# Designing a minibinder against a GCN5-related N-acetyltransferase

The target is a bacterial GCN5-related N-acetyltransferase.

Target sequence: MQKTFNFDSFNLSLKELDSKEDLLDDDFEFTKLEIAEFLKENLGRYGDPLEDIINSIDYAFSKDKGKGGFVLVLYNAERITGSVVVNDTGMEGYIPEHVLVYIAVDKDCRGKGIGSNLLKETISRCNGDISLHVEYDNPARKLYEKLGFKSKYAEMRYKS

Starting binder sequence: QEDDNLSFKSEEEAFEKFKEMFKDEVEKIDEEEREKYEKNLKESIKKTIKNNGEVTFDDFLVFLGDFFI

Co-folded model of the target and the binder:
Amino acid sequence: MQKTFNFDSFNLSLKELDSKEDLLDDDFEFTKLEIAEFLKENLGRYGDPLEDIINSIDYAFSKDKGKGGFVLVLYNAERITGSVVVNDTGMEGYIPEHVLVYIAVDKDCRGKGIGSNLLKETISRCNGDISLHVEYDNPARKLYEKLGFKSKYAEMRYKS
Amino acid sequence: QEDDNLSFKSEEEAFEKFKEMFKDEVEKIDEEEREKYEKNLKESIKKTIKNNGEVTFDDFLVFLGDFFI
Repeated sequence: MQKTFNFDSFNLSLKELDSKEDLLDDDFEFTKLEIAEFLKENLGRYGDPLEDIINSIDYAFSKDKGKGGFVLVLYNAERITGSVVVNDTGMEGYIPEHVLVYIAVDKDCRGKGIGSNLLKETISRCNGDISLHVEYDNPARKLYEKLGFKSKYAEMRYKS
Repeated sequence: QEDDNLSFKSEEEAFEKFKEMFKDEVEKIDEEEREKYEKNLKESIKKTIKNNGEVTFDDFLVFLGDFFI
């Protein structure tokens, strides 16, 4: 299966997971829980409860029509160094086809170009438009804007 | 505006300018991680100048976002 890649001269492997069966590939030794825990720890103040992160990963692996997505995992022999969760919306045009739900790089590896290249790898694997949410005070907004994301709508939520 | 046209050929000038421009963002970095972040930023600046002859404002935006992803 051609889902493990060399990551842009960083001496890291990039695993693409499109289904839960991909977690069982012989060349991949991390669990779903380890991926979710990595995201929880490295999203910091911008993160979500672990249960929500796990749910987003399960959604990415769904085979139901209109659902799905993918998970990217950057790693070396010892640990995960980055991860992405993309969910498919089952829509297009009026709602983008893809949502970038989570992206994080290990805090010790930041500032080396890993995050921007992981984001580019994410975009290249999406067929259609991508949306994301980012807090107003998150400096990553400047990178998203540089890569072509534009803030078009304010999100409003009603809590029931 | 004039920041959008910034370009540097000196690693030290670029590093000091980056910290000045993004002082508020850099201050969000935990103190125990500050030294490693600065080391990685210097290496990214050095590599960019080596590869491209200069580091630009667009490069600064990449470096900045790279810290907070």

All structures and binding outcomes here are computed, and none has been measured.

## Trial 1: D66L+F67Y

What does D66L+F67Y do in the binder's third helix?

Prediction: The design ranks far worse than the start, which remains the incumbent. D66 originally hydrogen-bonds to the backbone of target K112, G113, G115 and S116, while F67 meets target R110. Leucine's side chain cannot form such bonds, a plausible cause, but the variant cannot be placed reliably and neither edit is isolated.

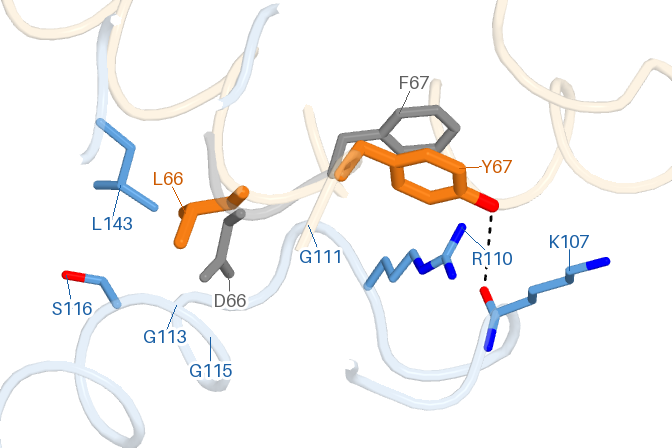
D66L+F67Y near target R110, G113 and S116, with old side chains gray, new ones orange and target residues blue. Throughout, dashed lines are the polar contacts of just the one model drawn; some don't hold up in repeat predictions, and the text doesn't count them.

## Trial 2: E25D+K36L

How does E25D+K36L fare in the binder's first and second helices?

Prediction: It ranks better and becomes the incumbent. The shorter D25 stays against target P139 and adds a salt bridge to target K142. L36 gives up a salt bridge with target D108 but still touches it. Either edit could supply the gain.

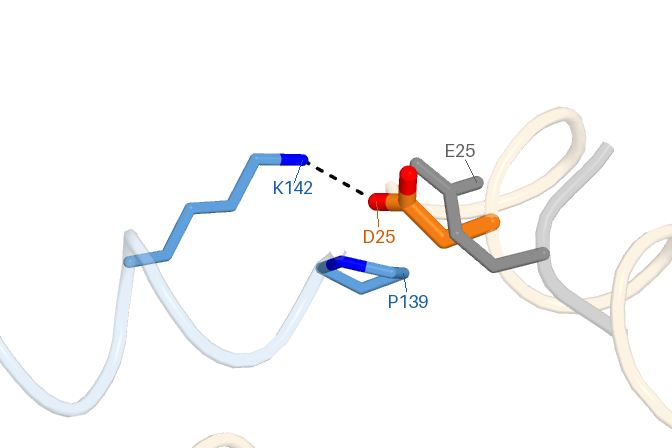
E25D beside target P139 and K142.

## Trial 3: V62I+L64I+F67L

What follows from V62I+L64I+F67L, all hydrophobic swaps in the binder's third helix?

Prediction: The predicted effect is positive, and the edits carry forward. I64 restores contact with target P139 and K142, which L64 has lost in the incumbent. I62 loosens its contact with target S116, and L67 keeps target G111 but leaves R110. A closer fit at position 64 may help, though the credit cannot be divided.

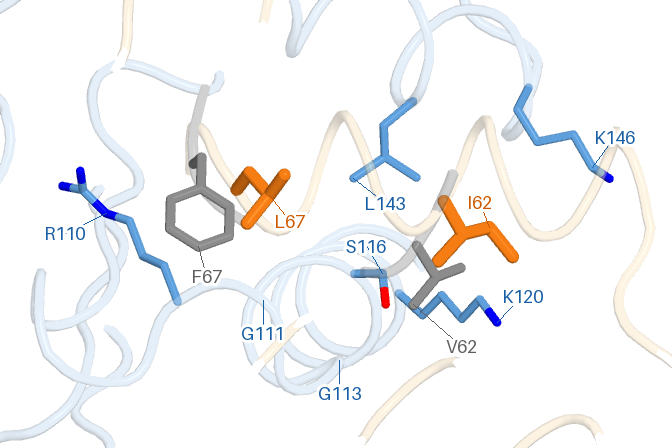
V62I+F67L near target R110, G111, S116 and L143.

## Trial 4: D58I

What happens when D58I removes a charge from the binder's third helix?

Prediction: It ranks worse than the incumbent. Both side chains lie against target K146, so an acid probably suits that positive neighbour better than a hydrocarbon, even without a modelled salt bridge.

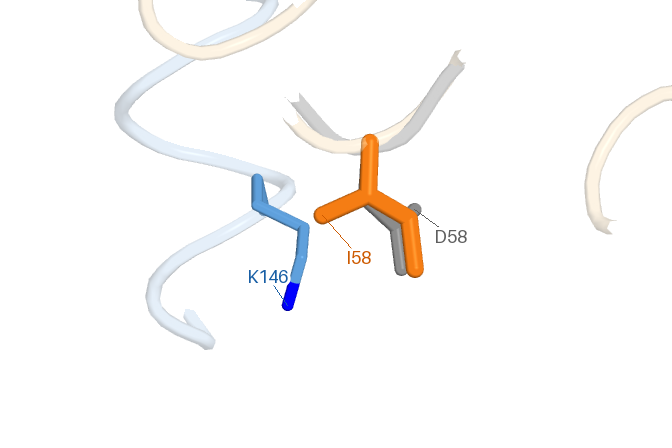
D58I beside target K146.

## Trial 5: L67H

How does the binder's third helix respond to L67H?

Prediction: The predicted effect is strongly negative. Histidine touches target G111 as leucine does, but binder L61 loses target K146, I64 loses target P139, and D66 loses a hydrogen bond to target S116. The polar ring may shift how the helix sits.

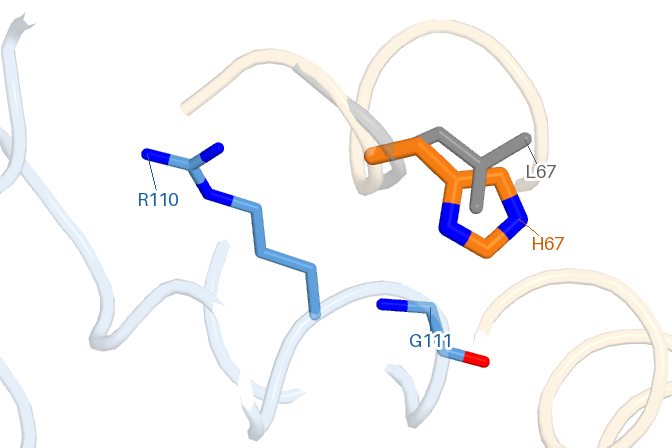
L67H beside target R110 and G111.

## Trial 6: D58V+L67N

What does D58V+L67N do in the same helix?

Prediction: The pair ranks far worse than the incumbent. V58 still meets target K146 and N67 target G111, yet the binder loses D25's salt bridge and K28's hydrogen bond to the backbone of target D137. Losing the acid and making position 67 polar echo the previous two trials, so both may contribute.

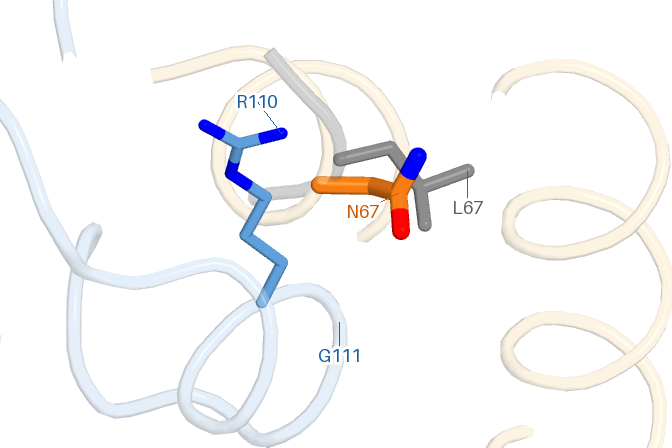
L67N beside target R110 and G111.

## Trial 7: G65I+L67A+I69W

How does G65I+L67A+I69W play out in the binder's third helix and tail?

Prediction: It ranks far worse. In the incumbent, I69 nestles against target I103, G115 and Y144, while its backbone hydrogen-bonds to target V105 and R110. Tryptophan may be too bulky there, but with three edits and no dependable model of the complex, the cause stays open.

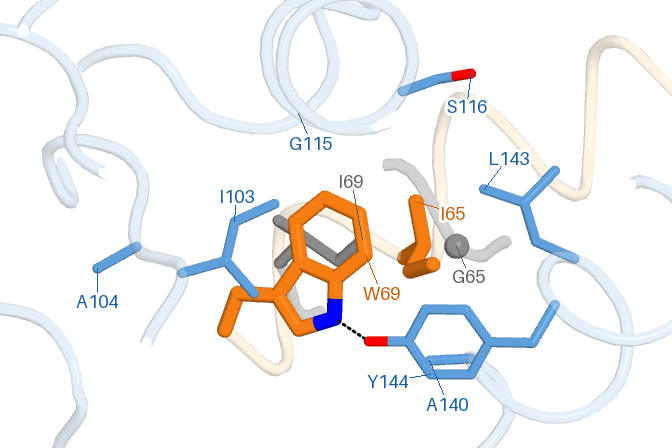
G65I+I69W among target I103, G115, A140, L143 and Y144.

## Trial 8: L36H+N40E+G65F

What comes of L36H+N40E+G65F, spanning the binder's second and third helices?

Prediction: The predicted effect is about neutral, and the incumbent stays. H36 hydrogen-bonds to the backbone of target R110, while E40 exchanges such a bond for a salt bridge with target K112. Where glycine only grazes the target, F65 covers a patch including L119, L143 and Y144. Losses elsewhere, such as binder I64's contact with target K142, may offset these gains.

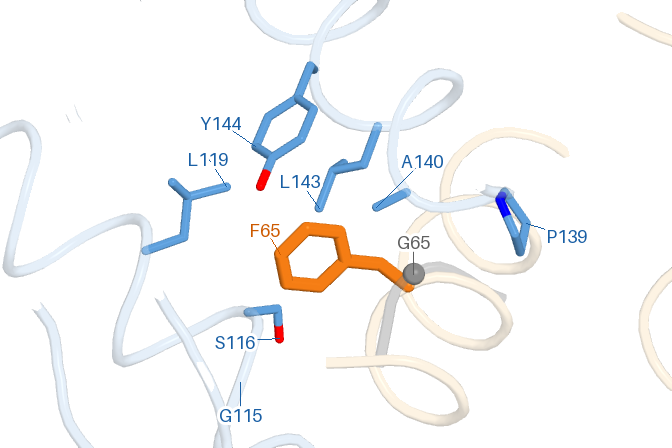
G65F among target L119, A140, L143 and Y144.

## Trial 9: I64L

Does moving a side-chain branch with I64L matter in the binder's third helix?

Prediction: The design ranks about the same, so the incumbent keeps I64. Both isomers rest against target P139 and K142, suggesting that either shape suits this surface.

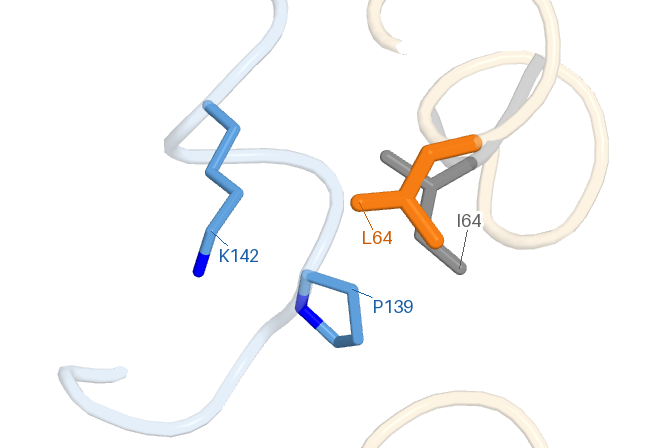
I64L beside target P139 and K142.

## Trial 10: N40T+D58N+G65S

How does N40T+D58N+G65S fare across the binder's second and third helices?

Prediction: The predicted effect is large and negative. T40 lacks asparagine's hydrogen bond to the backbone of target R110, N58 only brushes target K146, and S65 settles against target A140 and L143. Binder D25 also loses its salt bridge. Lost polar contacts or a hydroxyl on a nonpolar patch could be responsible.

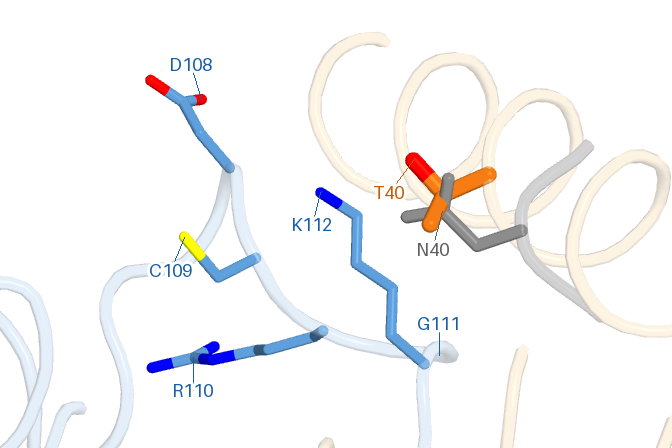
N40T near target R110, G111 and K112.

## Trial 11: L36K+D66N+F68N

What does L36K+D66N+F68N do in those same helices?

Prediction: Against the incumbent, it ranks far worse. K36 regains its salt bridge with target D108, and N68 adds a hydrogen bond to target N138 while still touching P139. N66 keeps a bond to the backbone of target S116 but loses those to G111 and G113. This glycine-rich target loop probably prefers a charged acceptor, although the other edits may share the blame.

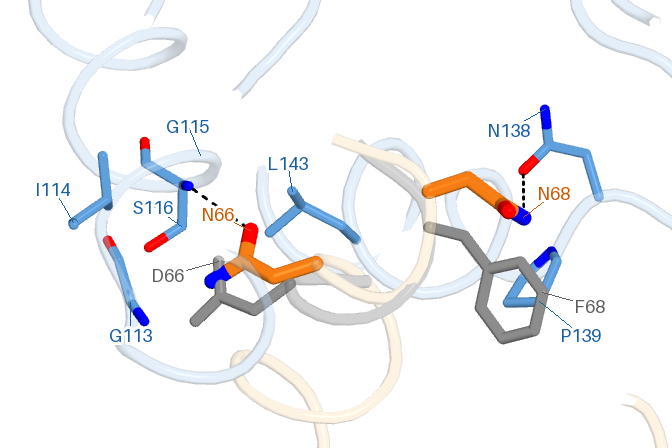
D66N+F68N near target G113, S116, N138 and P139.

## Trial 12: G65M+D66T+I69M

What happens with G65M+D66T+I69M at the binder's C-terminal end?

Prediction: It ranks far worse. No reliable bound arrangement emerges, so the new contacts are unknown. Threonine lacks the charge D66 offers the target loop, and flexible methionine may fit target I103 and Y144 less well than I69, but both are inferences.

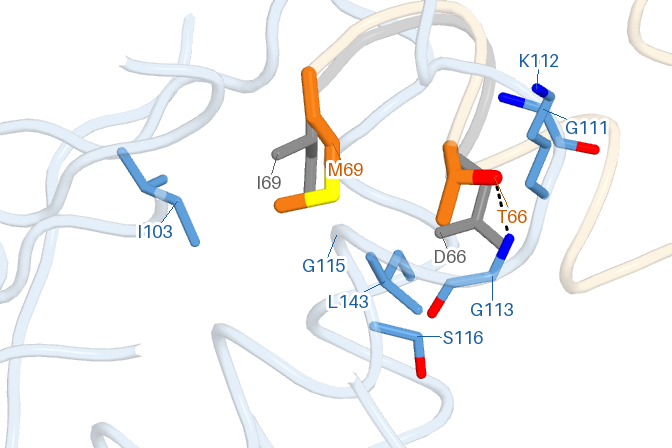
D66T+I69M near target I103, G113, G115 and S116.

## Trial 13: K47E

What does reversing a charge with K47E do in the binder's second helix?

Prediction: The design ranks better and becomes the incumbent. Neither residue makes lasting contact with the target, so contacts do not explain the gain. A more negative binder might suit this lysine- and arginine-rich site at a distance.

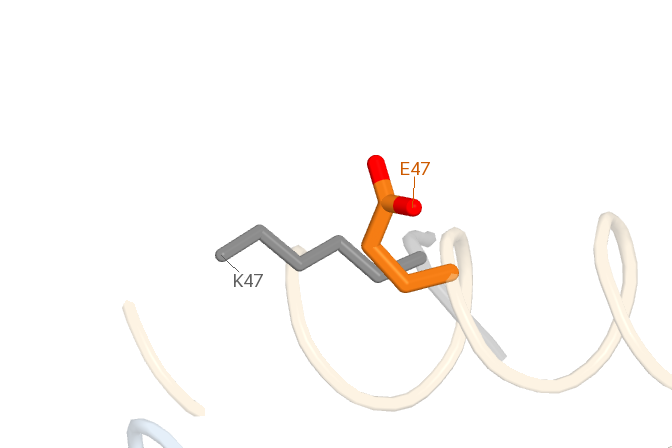
K47E, with no target residue close enough to be drawn.

## Trial 14: L41F

How does the binder's second helix respond to L41F?

Prediction: The predicted effect is strongly negative. Both residues only skim target G111, but binder F22 loses target K142, and Y37 loses its contact and hydrogen bond with target K107. The larger ring may disturb the packing between the binder's helices.

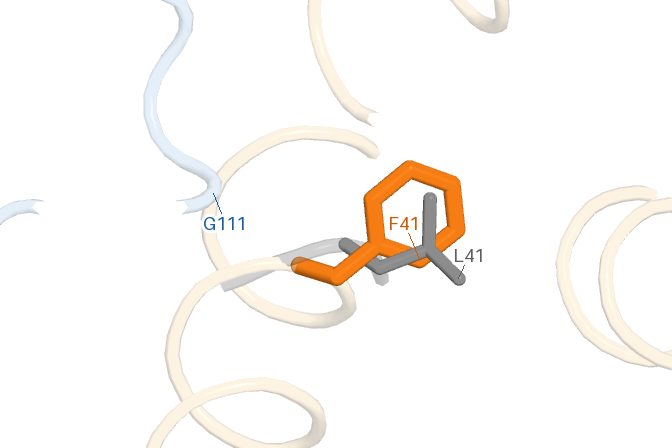
L41F near target G111.

## Trial 15: D25E+I64L

What follows when D25E+I64L restores two of the binder's starting residues?

Prediction: It ranks far worse than the incumbent. L64 keeps isoleucine's contacts, whereas E25 stays against target P139 but loses the salt bridge to K142. Since I64L alone is about neutral on the earlier incumbent, the longer acid is the likelier cause.

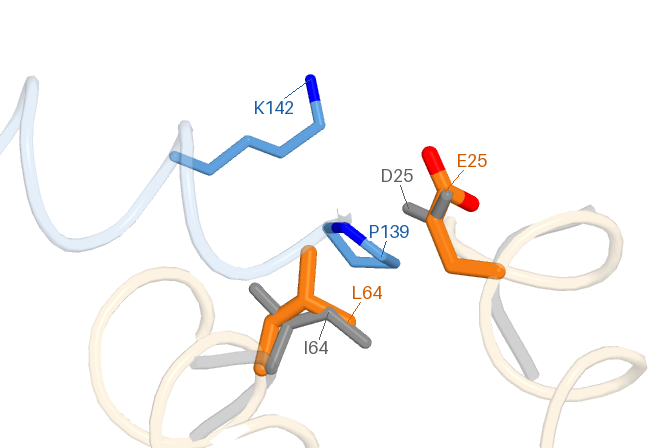
D25E+I64L beside target P139 and K142.

## Trial 16: S44R+D58A+L61A

How does S44R+D58A+L61A fare in the binder's second and third helices?

Prediction: The predicted effect is negative. R44 trades serine's hydrogen bond to the backbone of target G111 for contact with K112 and G113, bringing like charges together. A58 scarcely reaches target K146, and A61 loses target K142. Any of these could contribute.

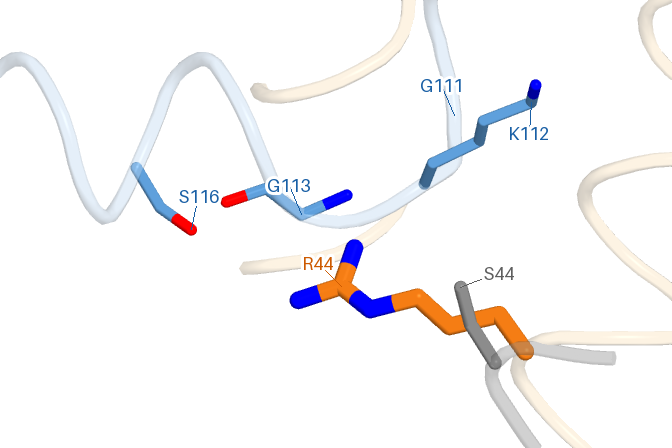
S44R near target G111, K112 and G113.

## Trial 17: N5G+E11I+L36K

What does N5G+E11I+L36K do across the binder's opening loop and first two helices?

Prediction: It ranks worse, and the incumbent stays. Positions 5 and 11 have no persistent target contact before or after. K36 recovers the salt bridge to target D108, but binder D25 and K28 lose their bonds to target K142 and D137. That trade may be unfavorable, though no edit is isolated.

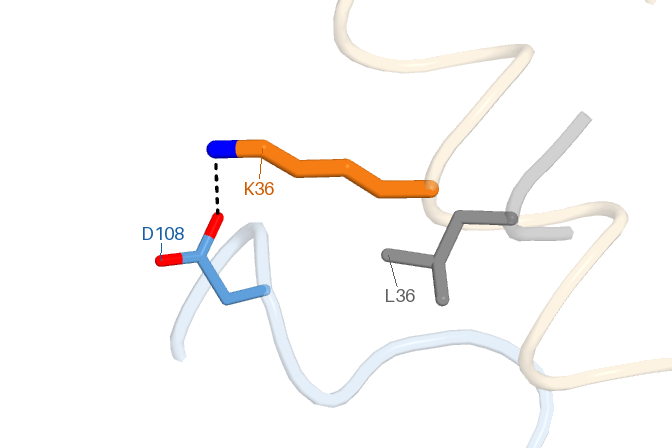
L36K beside target D108.

## The resulting design: E25D+K36L+K47E+V62I+L64I+F67L

The overall best is the incumbent from trial 13, which ranks far better than the start and has a confidently predicted interface.

Final binder sequence: QEDDNLSFKSEEEAFEKFKEMFKDDVEKIDEEERELYEKNLKESIKETIKNNGEVTFDDFLIFIGDLFI

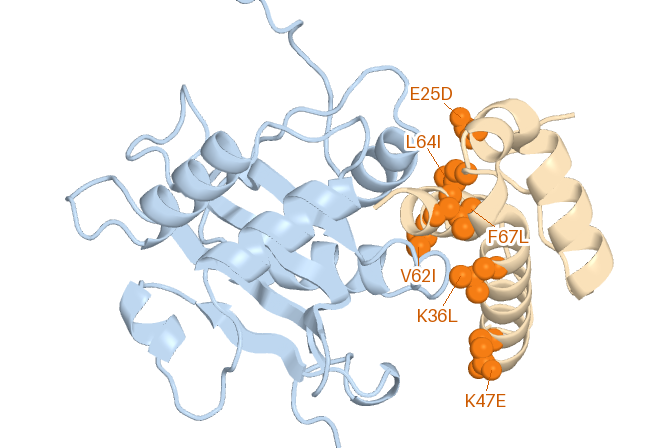
The whole final complex, with the target pale blue, the binder pale orange and side chains that differ from the start as orange spheres.

## What this target wants from a binder

The predictions favor well-placed acids on the binder. D66 hydrogen-bonds along the target's G111 to S116 segment, D25 pairs with target K142, and D58 lies beside target K146. E47 is favored over lysine without any steady contact.

They also favor hydrophobic binder residues around these acids: L61 against target K142 and K146, isoleucine or leucine at 64 and F68 against target P139, L67 against target G111, and I69 against target I103 and Y144. In the second helix, L36 meets target D108, while Y37, N40 and S44 hydrogen-bond to the target backbone, as does K28 from the first helix. Many of these preferences rest on combined edits or modelled contacts alone.

The predictions argue against removing the binder's acid at 58 or 66, lengthening it at 25, making 67 polar or placing phenylalanine at 41, and they suggest caution in replacing I69. An added contact, even a salt bridge, should be weighed against what the rest of the modelled interface loses.